User: The target is a nucleotidyltransferase domain-containing protein from Dyadobacter.

Target sequence: MSNRKIPESVARLTEDFITHVDKLHGERLDKVILYGSYARGEERIDSDVDYLVILNDDEIRTFKEISNLSPVTFELSIQYSVSVSAIPVSKSKFMQEWSPLYHNVRNEGIVI

Starting nanobody, numbered sequentially along the chain: EVQLVESGGGLVQAGGSLRLSCVASGISLEDHGLAWYRQPPGNERDWVATIWLEDTEYADSVKGRFTVSRDNAKNTLYLQMNSLEPEDTATYYCWDFNDEIWGQGTLVTVSS

Folding the sequences together gives this model.
Amino acid sequence: MSNRKIPESVARLTEDFITHVDKLHGERLDKVILYGSYARGEERIDSDVDYLVILNDDEIRTFKEISNLSPVTFELSIQYSVSVSAIPVSKSKFMQEWSPLYHNVRNEGIVI
Amino acid sequence: EVQLVESGGGLVQAGGSLRLSCVASGISLEDHGLAWYRQPPGNERDWVATIWLEDTEYADSVKGRFTVSRDNAKNTLYLQMNSLEPEDTATYYCWDFNDEIWGQGTLVTVSS
Repeated sequence: MSNRKIPESVARLTEDFITHVDKLHGERLDKVILYGSYARGEERIDSDVDYLVILNDDEIRTFKEISNLSPVTFELSIQYSVSVSAIPVSKSKFMQEWSPLYHNVRNEGIVI
Repeated sequence: EVQLVESGGGLVQAGGSLRLSCVASGISLEDHGLAWYRQPPGNERDWVATIWLEDTEYADSVKGRFTVSRDNAKNTLYLQMNSLEPEDTATYYCWDFNDEIWGQGTLVTVSS
């Protein structure tokens, strides 16, 4: 995980995002991780804000969970004038599996 | 040189206990995703347990009997194995998800 702080430019967005997903998922929500260019400190004005949403479920239907998150990411993208991306994953899968995405999150991610 | 070295394997009777260690050199394990895998004789490597941040996950076959932990000061990953069964006989490997390296393995033999 990264020692970097959340960029101030997305501090409020990140607080709002967590509030929304906590309401959406309740006890299913394990944690949210900021990754990508904002987590690396390489963001540009047009960069996406990338979140990984870790859920306690043993298995999830990824496309369905993305659908459930779409109202949140859409509303926040409008409110903050930035593209917000959220990818859901089960904690069990994240902790057992390797992928380029999970590798990057483990190395560069900022736990919110 | 970066390497992981497992130790603590040996011969133990069913119902016994062992503690495995995996010591890293050339890298820091702090904040890394770390796992134990095992390879029974003549079989593929199977996932055993993962530790990431404060979270742990276990394969169903070892839940309640095995405990994964780490000591950041000693740069060491541990696997406490209790109530050992003959089916736990395997070579045990540590894995670092962040650096993508394996240890050399330590043999555990559980006699009936």

Reply: All structures and outcomes here are computed predictions, not laboratory measurements.

User: What does F97W do, in the binder's CDR3?

Reply: F97W ranks about the same, so the starting design remains the template, the best design so far. Binder Phe97 rests against target Arg106. With tryptophan the nanobody docks differently: the new ring lies among target Met1, Lys31, Ile33, Ile54, Phe94 and Met95, and the residue hydrogen-bonds to Asp30 and Lys31. The new arrangement brings no net gain.

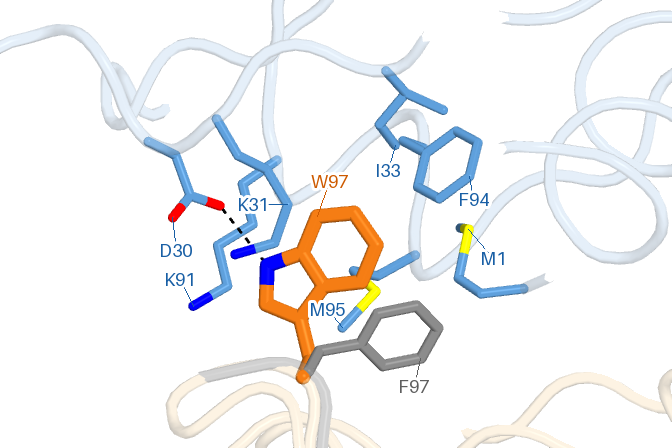
F97W near target Asp30, Lys31 and Phe94, with the old binder laid onto the new pose, the old side chain gray, the new one orange and target residues blue. Here and below, any dashes link polar atoms that lie close in one sampled model; the text goes by what most predictions agree on, which may be fewer bonds.

User: And T50F, in CDR2?

Reply: T50F ranks far worse. Binder Thr50 sits against target Met95 and hydrogen-bonds to its backbone, while the variant has no reliable placement. Phenylalanine lacks the hydroxyl and may be too bulky here.

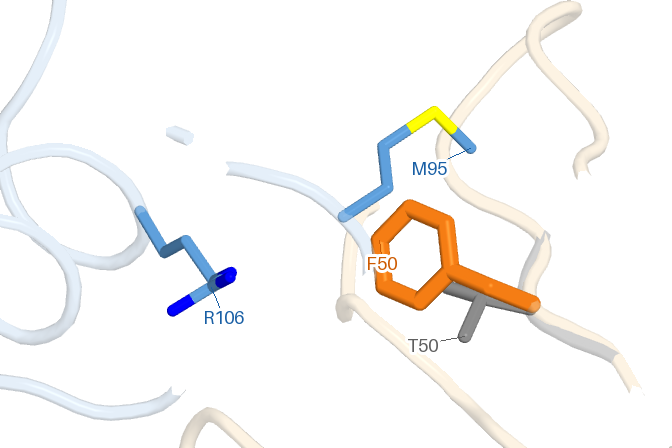
T50F near target Met95 and Arg106, with the variant laid onto the earlier design's pose.

User: What about T56I together with F97H?

Reply: The pair ranks worse. In the template, binder Thr56 only grazes target Met95, and binder Phe97 meets target Arg106. The variant's docking is uncertain, and this trial alone cannot separate the mutations.

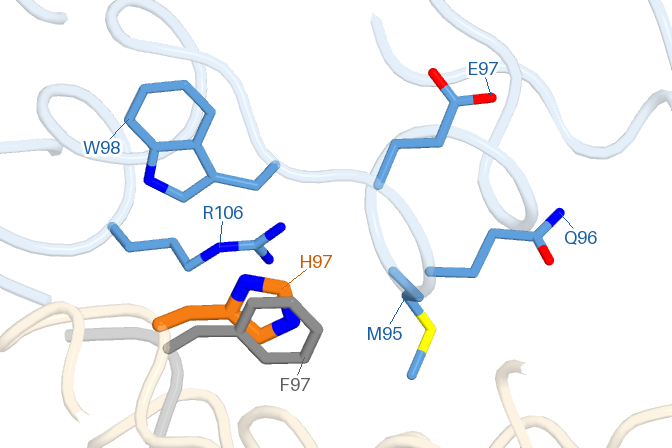
F97H beside target Met95, Trp98 and Arg106.

User: How does F97H fare alone?

Reply: It also ranks worse, so it does harm without T56I. Again no dependable pose emerges. Histidine is smaller and more polar than phenylalanine, and may offer a poorer surface to target Arg106.

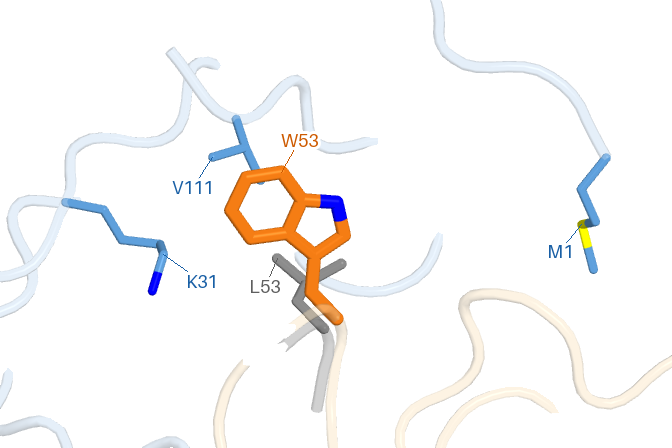
L53W near target Met1, Lys31 and Val111.

User: And L53W with E100I, the trial that falls between those two?

Reply: That pair ranks level with the template and is not kept. Binder Leu53 touches target Met1, whereas tryptophan reaches target Val111, and binder Trp52 loses target Ile54. Binder Glu100 hydrogen-bonds to target Trp98 and His103, while isoleucine simply lies against both rings. The mutations could each be neutral or could cancel out, unlike F97H alone.

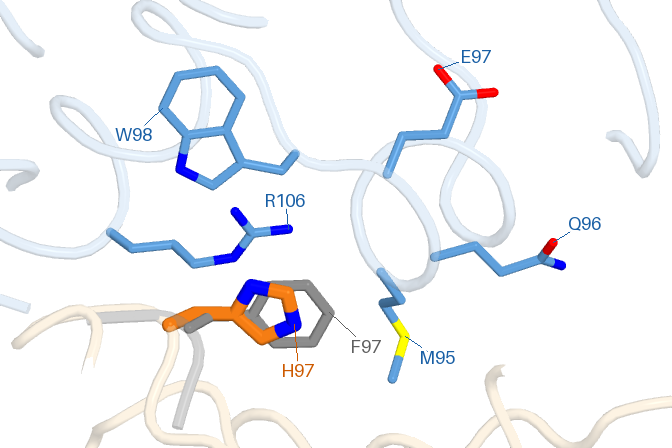
F97H beside target Gln96, Glu97, Trp98 and Arg106.

User: What happens with E57A, in CDR2?

Reply: E57A ranks better and becomes the template. Both glutamate and alanine touch target Met95, so that contact does not explain the gain. One possibility is that a methyl group suits the nonpolar methionine better than a carboxylate, which is costly to shield from water.

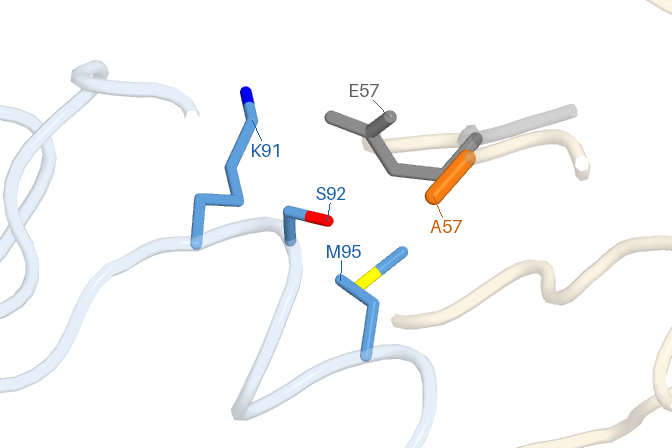
E57A near target Lys91, Ser92 and Met95.

User: How about F97L?

Reply: With F97L the design ranks worse. In this template, binder Phe97 lies against target Trp98 and Arg106. Leucine keeps the arginine contact and adds a backbone hydrogen bond to target His103, but loses the tryptophan. A broad aromatic ring probably spans the two better.

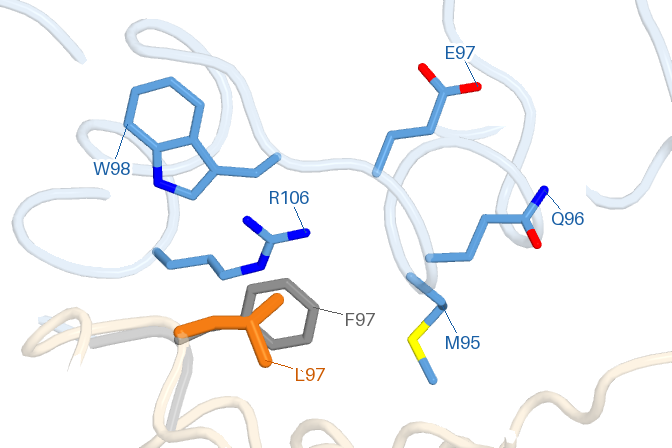
F97L beside target Glu97, Trp98 and Arg106.

User: And L53W combined with T56M?

Reply: This combination ranks worse. Binder position 53 trades target Lys31 for Ser2 and Val111, while binder Met56 only brushes target Lys91 and Met95. Binder Trp52 also loses target Lys31 and Ile54. A bulky neighbor may unsettle it, though neither mutation is isolated.

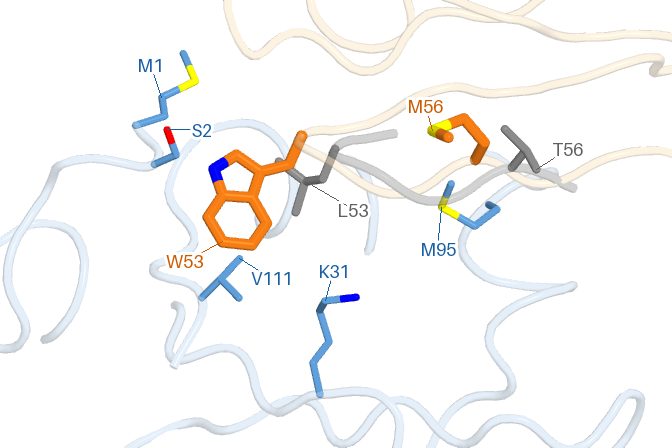
L53W and T56M with target Ser2, Lys31, Met95 and Val111.

User: What do G33A and F97W do together?

Reply: They rank better, and both enter the template. Binder Gly33, in CDR1, has no steady partner, but alanine reaches target Arg106. Binder Trp97 keeps the phenylalanine's contacts with target Trp98 and Arg106 and extends to Gln96 and Glu97. This added surface apparently outweighs lost packing between binder Asp55 and target Met95, and between binder Glu100 and target Trp98. Neither mutation earns sole credit, since F97W alone is neutral on the starting design and G33A is not isolated.

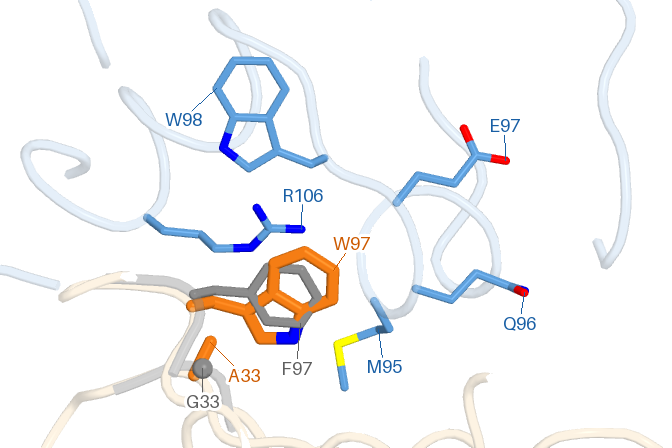
G33A and F97W with target Gln96, Glu97, Trp98 and Arg106.

User: What is the effect of T50I?

Reply: T50I ranks far worse and cannot be placed with confidence. Isoleucine is branched like threonine, but is larger and cannot make its hydrogen bond to the backbone of target Met95. Together with T50F, this suggests a need for the hydroxyl, small size or both.

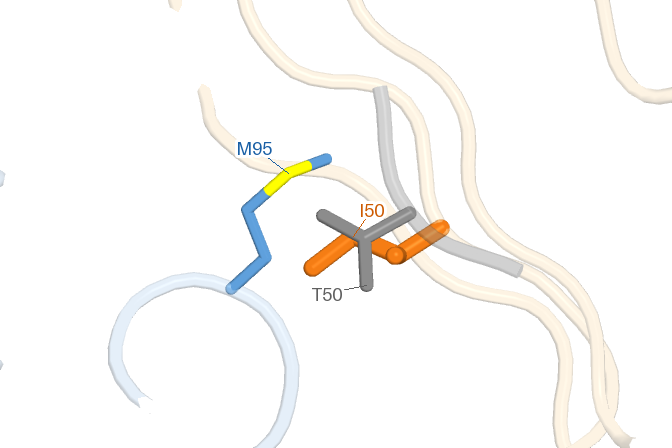
T50I beside target Met95.

User: And N98D, in CDR3?

Reply: That variant ranks far worse, with no trustworthy pose. Binder Asn98 hydrogen-bonds to target Asn107 and the backbone of Arg106. Aspartate has nearly the same shape, but its side chain is charged and cannot donate hydrogen bonds, which may break this arrangement.

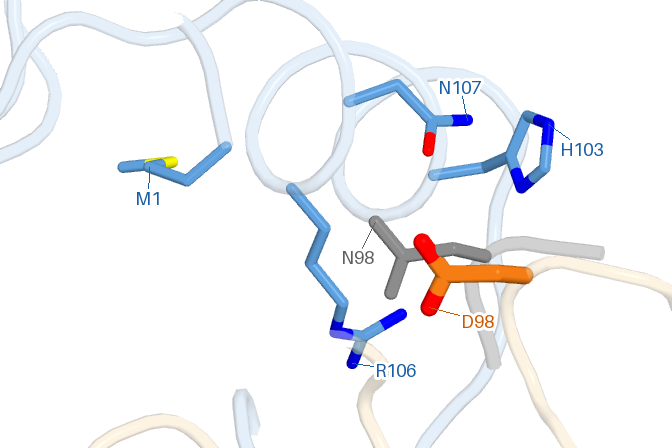
N98D near target His103, Arg106 and Asn107.

User: What does D55T change?

Reply: D55T leaves the ranking essentially unchanged, and the template stays. Binder Asp55 forms a salt bridge with target Lys31 and touches Lys91, but also sits near the like charge of target Asp30. The variant docks differently, with its threonine touching and hydrogen-bonding to target Gln96, so the tie says little about the salt bridge's worth.

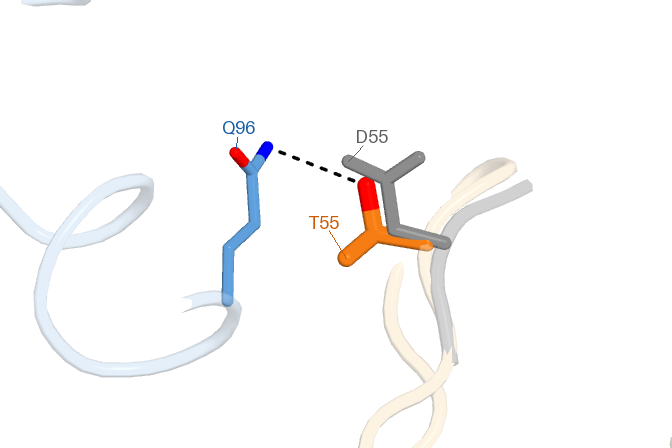
D55T beside target Gln96, with the old binder laid onto the new pose.

User: How does W97D compare?

Reply: W97D ranks worse. Aspartate gains a salt bridge with target Arg106 and a backbone hydrogen bond to His103, but gives up the ring's packing across target Gln96, Glu97 and Trp98. Hydrogen bonds also vanish between binder Asn98 and target Arg106, and between binder Glu100 and target Trp98. Charge pairing seems a poor substitute for aromatic coverage here.

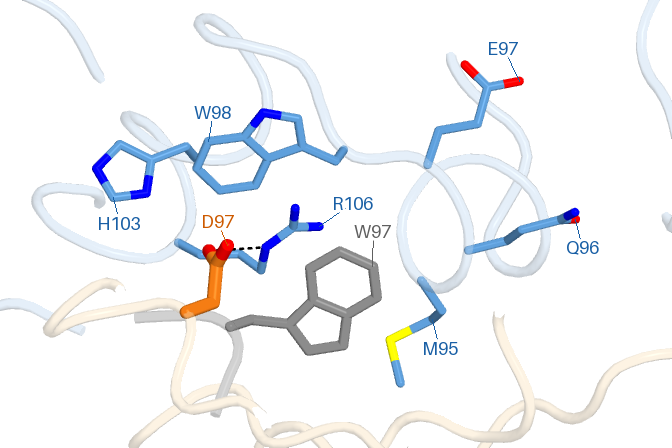
W97D with target Trp98, His103 and Arg106.

User: What about N98I?

Reply: It ranks worse. Isoleucine lies against target Arg106 and Asn107 but makes none of binder Asn98's hydrogen bonds. Since aspartate also falls short, the amide itself is probably what suits this site.

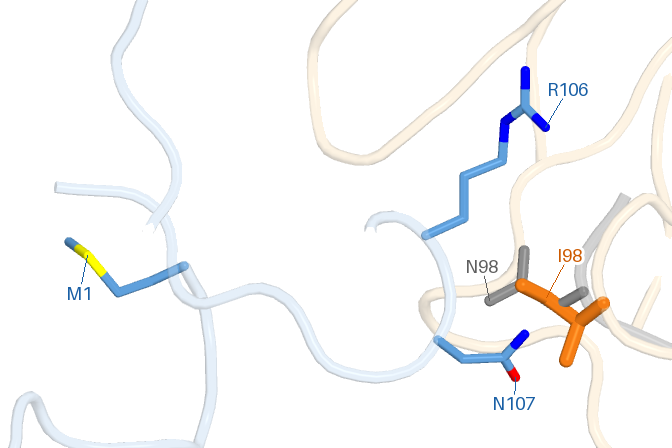
N98I beside target Arg106 and Asn107.

User: And D31N, in CDR1?

Reply: D31N ranks far better and is carried into the template. Binder Asp31 merely rests on target Met1. Asparagine makes a backbone-to-backbone hydrogen bond there and another hydrogen bond to target Asn3. Elsewhere, binder Leu53 gains target Lys31, binder Asp55 regains target Met95, and binder Asn98 adds a backbone hydrogen bond to target Asn107. The neutral amide may seat CDR1 against the target's N-terminus and help the other loops settle.

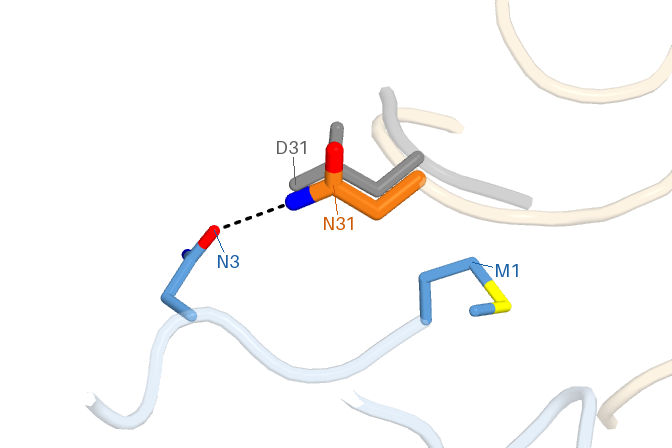
D31N beside target Met1 and Asn3.

User: What happens with L53A?

Reply: The design ranks worse with L53A. Binder Leu53 touches target Met1 and Lys31, while alanine reaches only the methionine. Binder Trp52 exchanges target Lys31 for Val111, and the contacts just gained by binder Asp55 and Asn98 disappear. Leucine may help hold the surrounding interface in place.

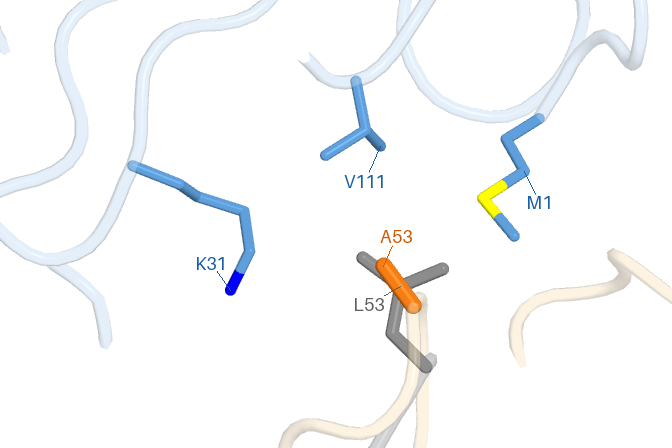
L53A near target Met1, Lys31 and Val111.

User: And with L53I?

Reply: L53I ranks far worse. Isoleucine touches target Met1 and Lys31 just as leucine does, so the contacts do not explain the drop. Branching closer to the backbone might strain the loop.

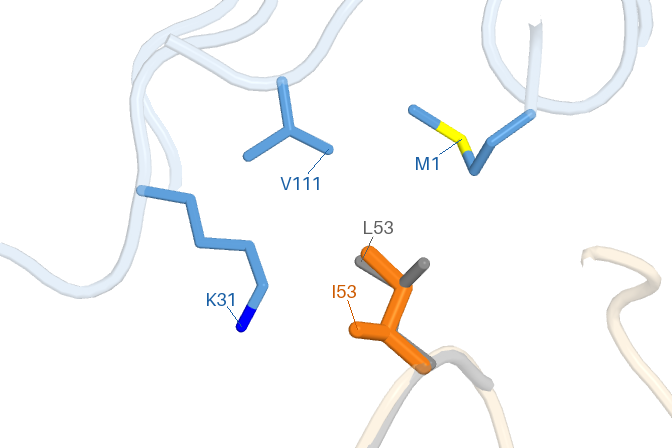
L53I near target Met1, Lys31 and Val111.

User: How do N31F and T56W fare together?

Reply: Together they rank far worse. Binder Phe31 keeps the backbone hydrogen bond with target Met1 but loses the bond to Asn3, and binder Trp56 hardly reaches target Lys91 and Met95. Binder Leu53 loses target Lys31, and binder Asn98 loses its backbone bond to target Asn107. This undoes much of what accompanies D31N, so the missing amide is a plausible cause, though T56W may contribute.

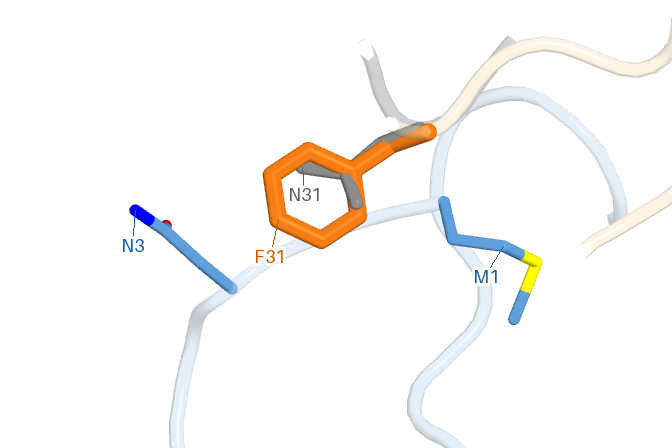
N31F beside target Met1 and Asn3.

User: Which design is best overall?

Reply: The one carrying D31N, G33A, E57A and F97W. It ranks far better than the start and has a confidently predicted interface.

Its sequence: EVQLVESGGGLVQAGGSLRLSCVASGISLENHALAWYRQPPGNERDWVATIWLEDTAYADSVKGRFTVSRDNAKNTLYLQMNSLEPEDTATYYCWDWNDEIWGQGTLVTVSS

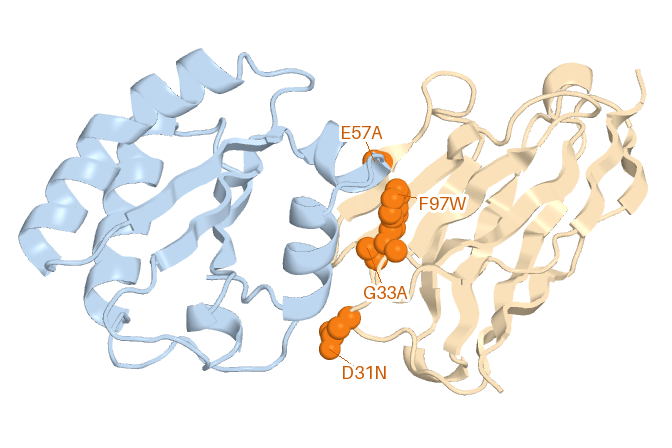
The whole final complex, with the target pale blue, the binder pale orange and side chains that differ from the start as orange spheres.

User: What does this target want from a binder?

Reply: The predictions favor aromatic packing supported by precisely placed neutral polar groups. Binder Trp52, never mutated, covers target Met1, Lys31, Ile33, Ile54, Phe94 and Met95. A large aromatic at binder position 97, best as tryptophan alongside Ala33, spans target Gln96, Glu97, Trp98 and Arg106. The favored hydrogen bonds join binder Asn31 to target Met1 and Asn3, binder Thr50 to the backbone of target Met95, and binder Asn98 to target Arg106 and Asn107.

In CDR2, leucine is preferred at 53, and alanine over glutamate at 57. Binder Asp55 pairs with target Lys31 and Lys91, and binder Glu100 meets target Trp98 and His103, though neither acid appears essential.

The predictions disfavor larger nonpolar residues at binder position 50, alanine or isoleucine at 53, histidine, leucine or aspartate at 97, and loss of the amide at 98. Even swaps as conservative as L53I and N98D carry a large predicted cost.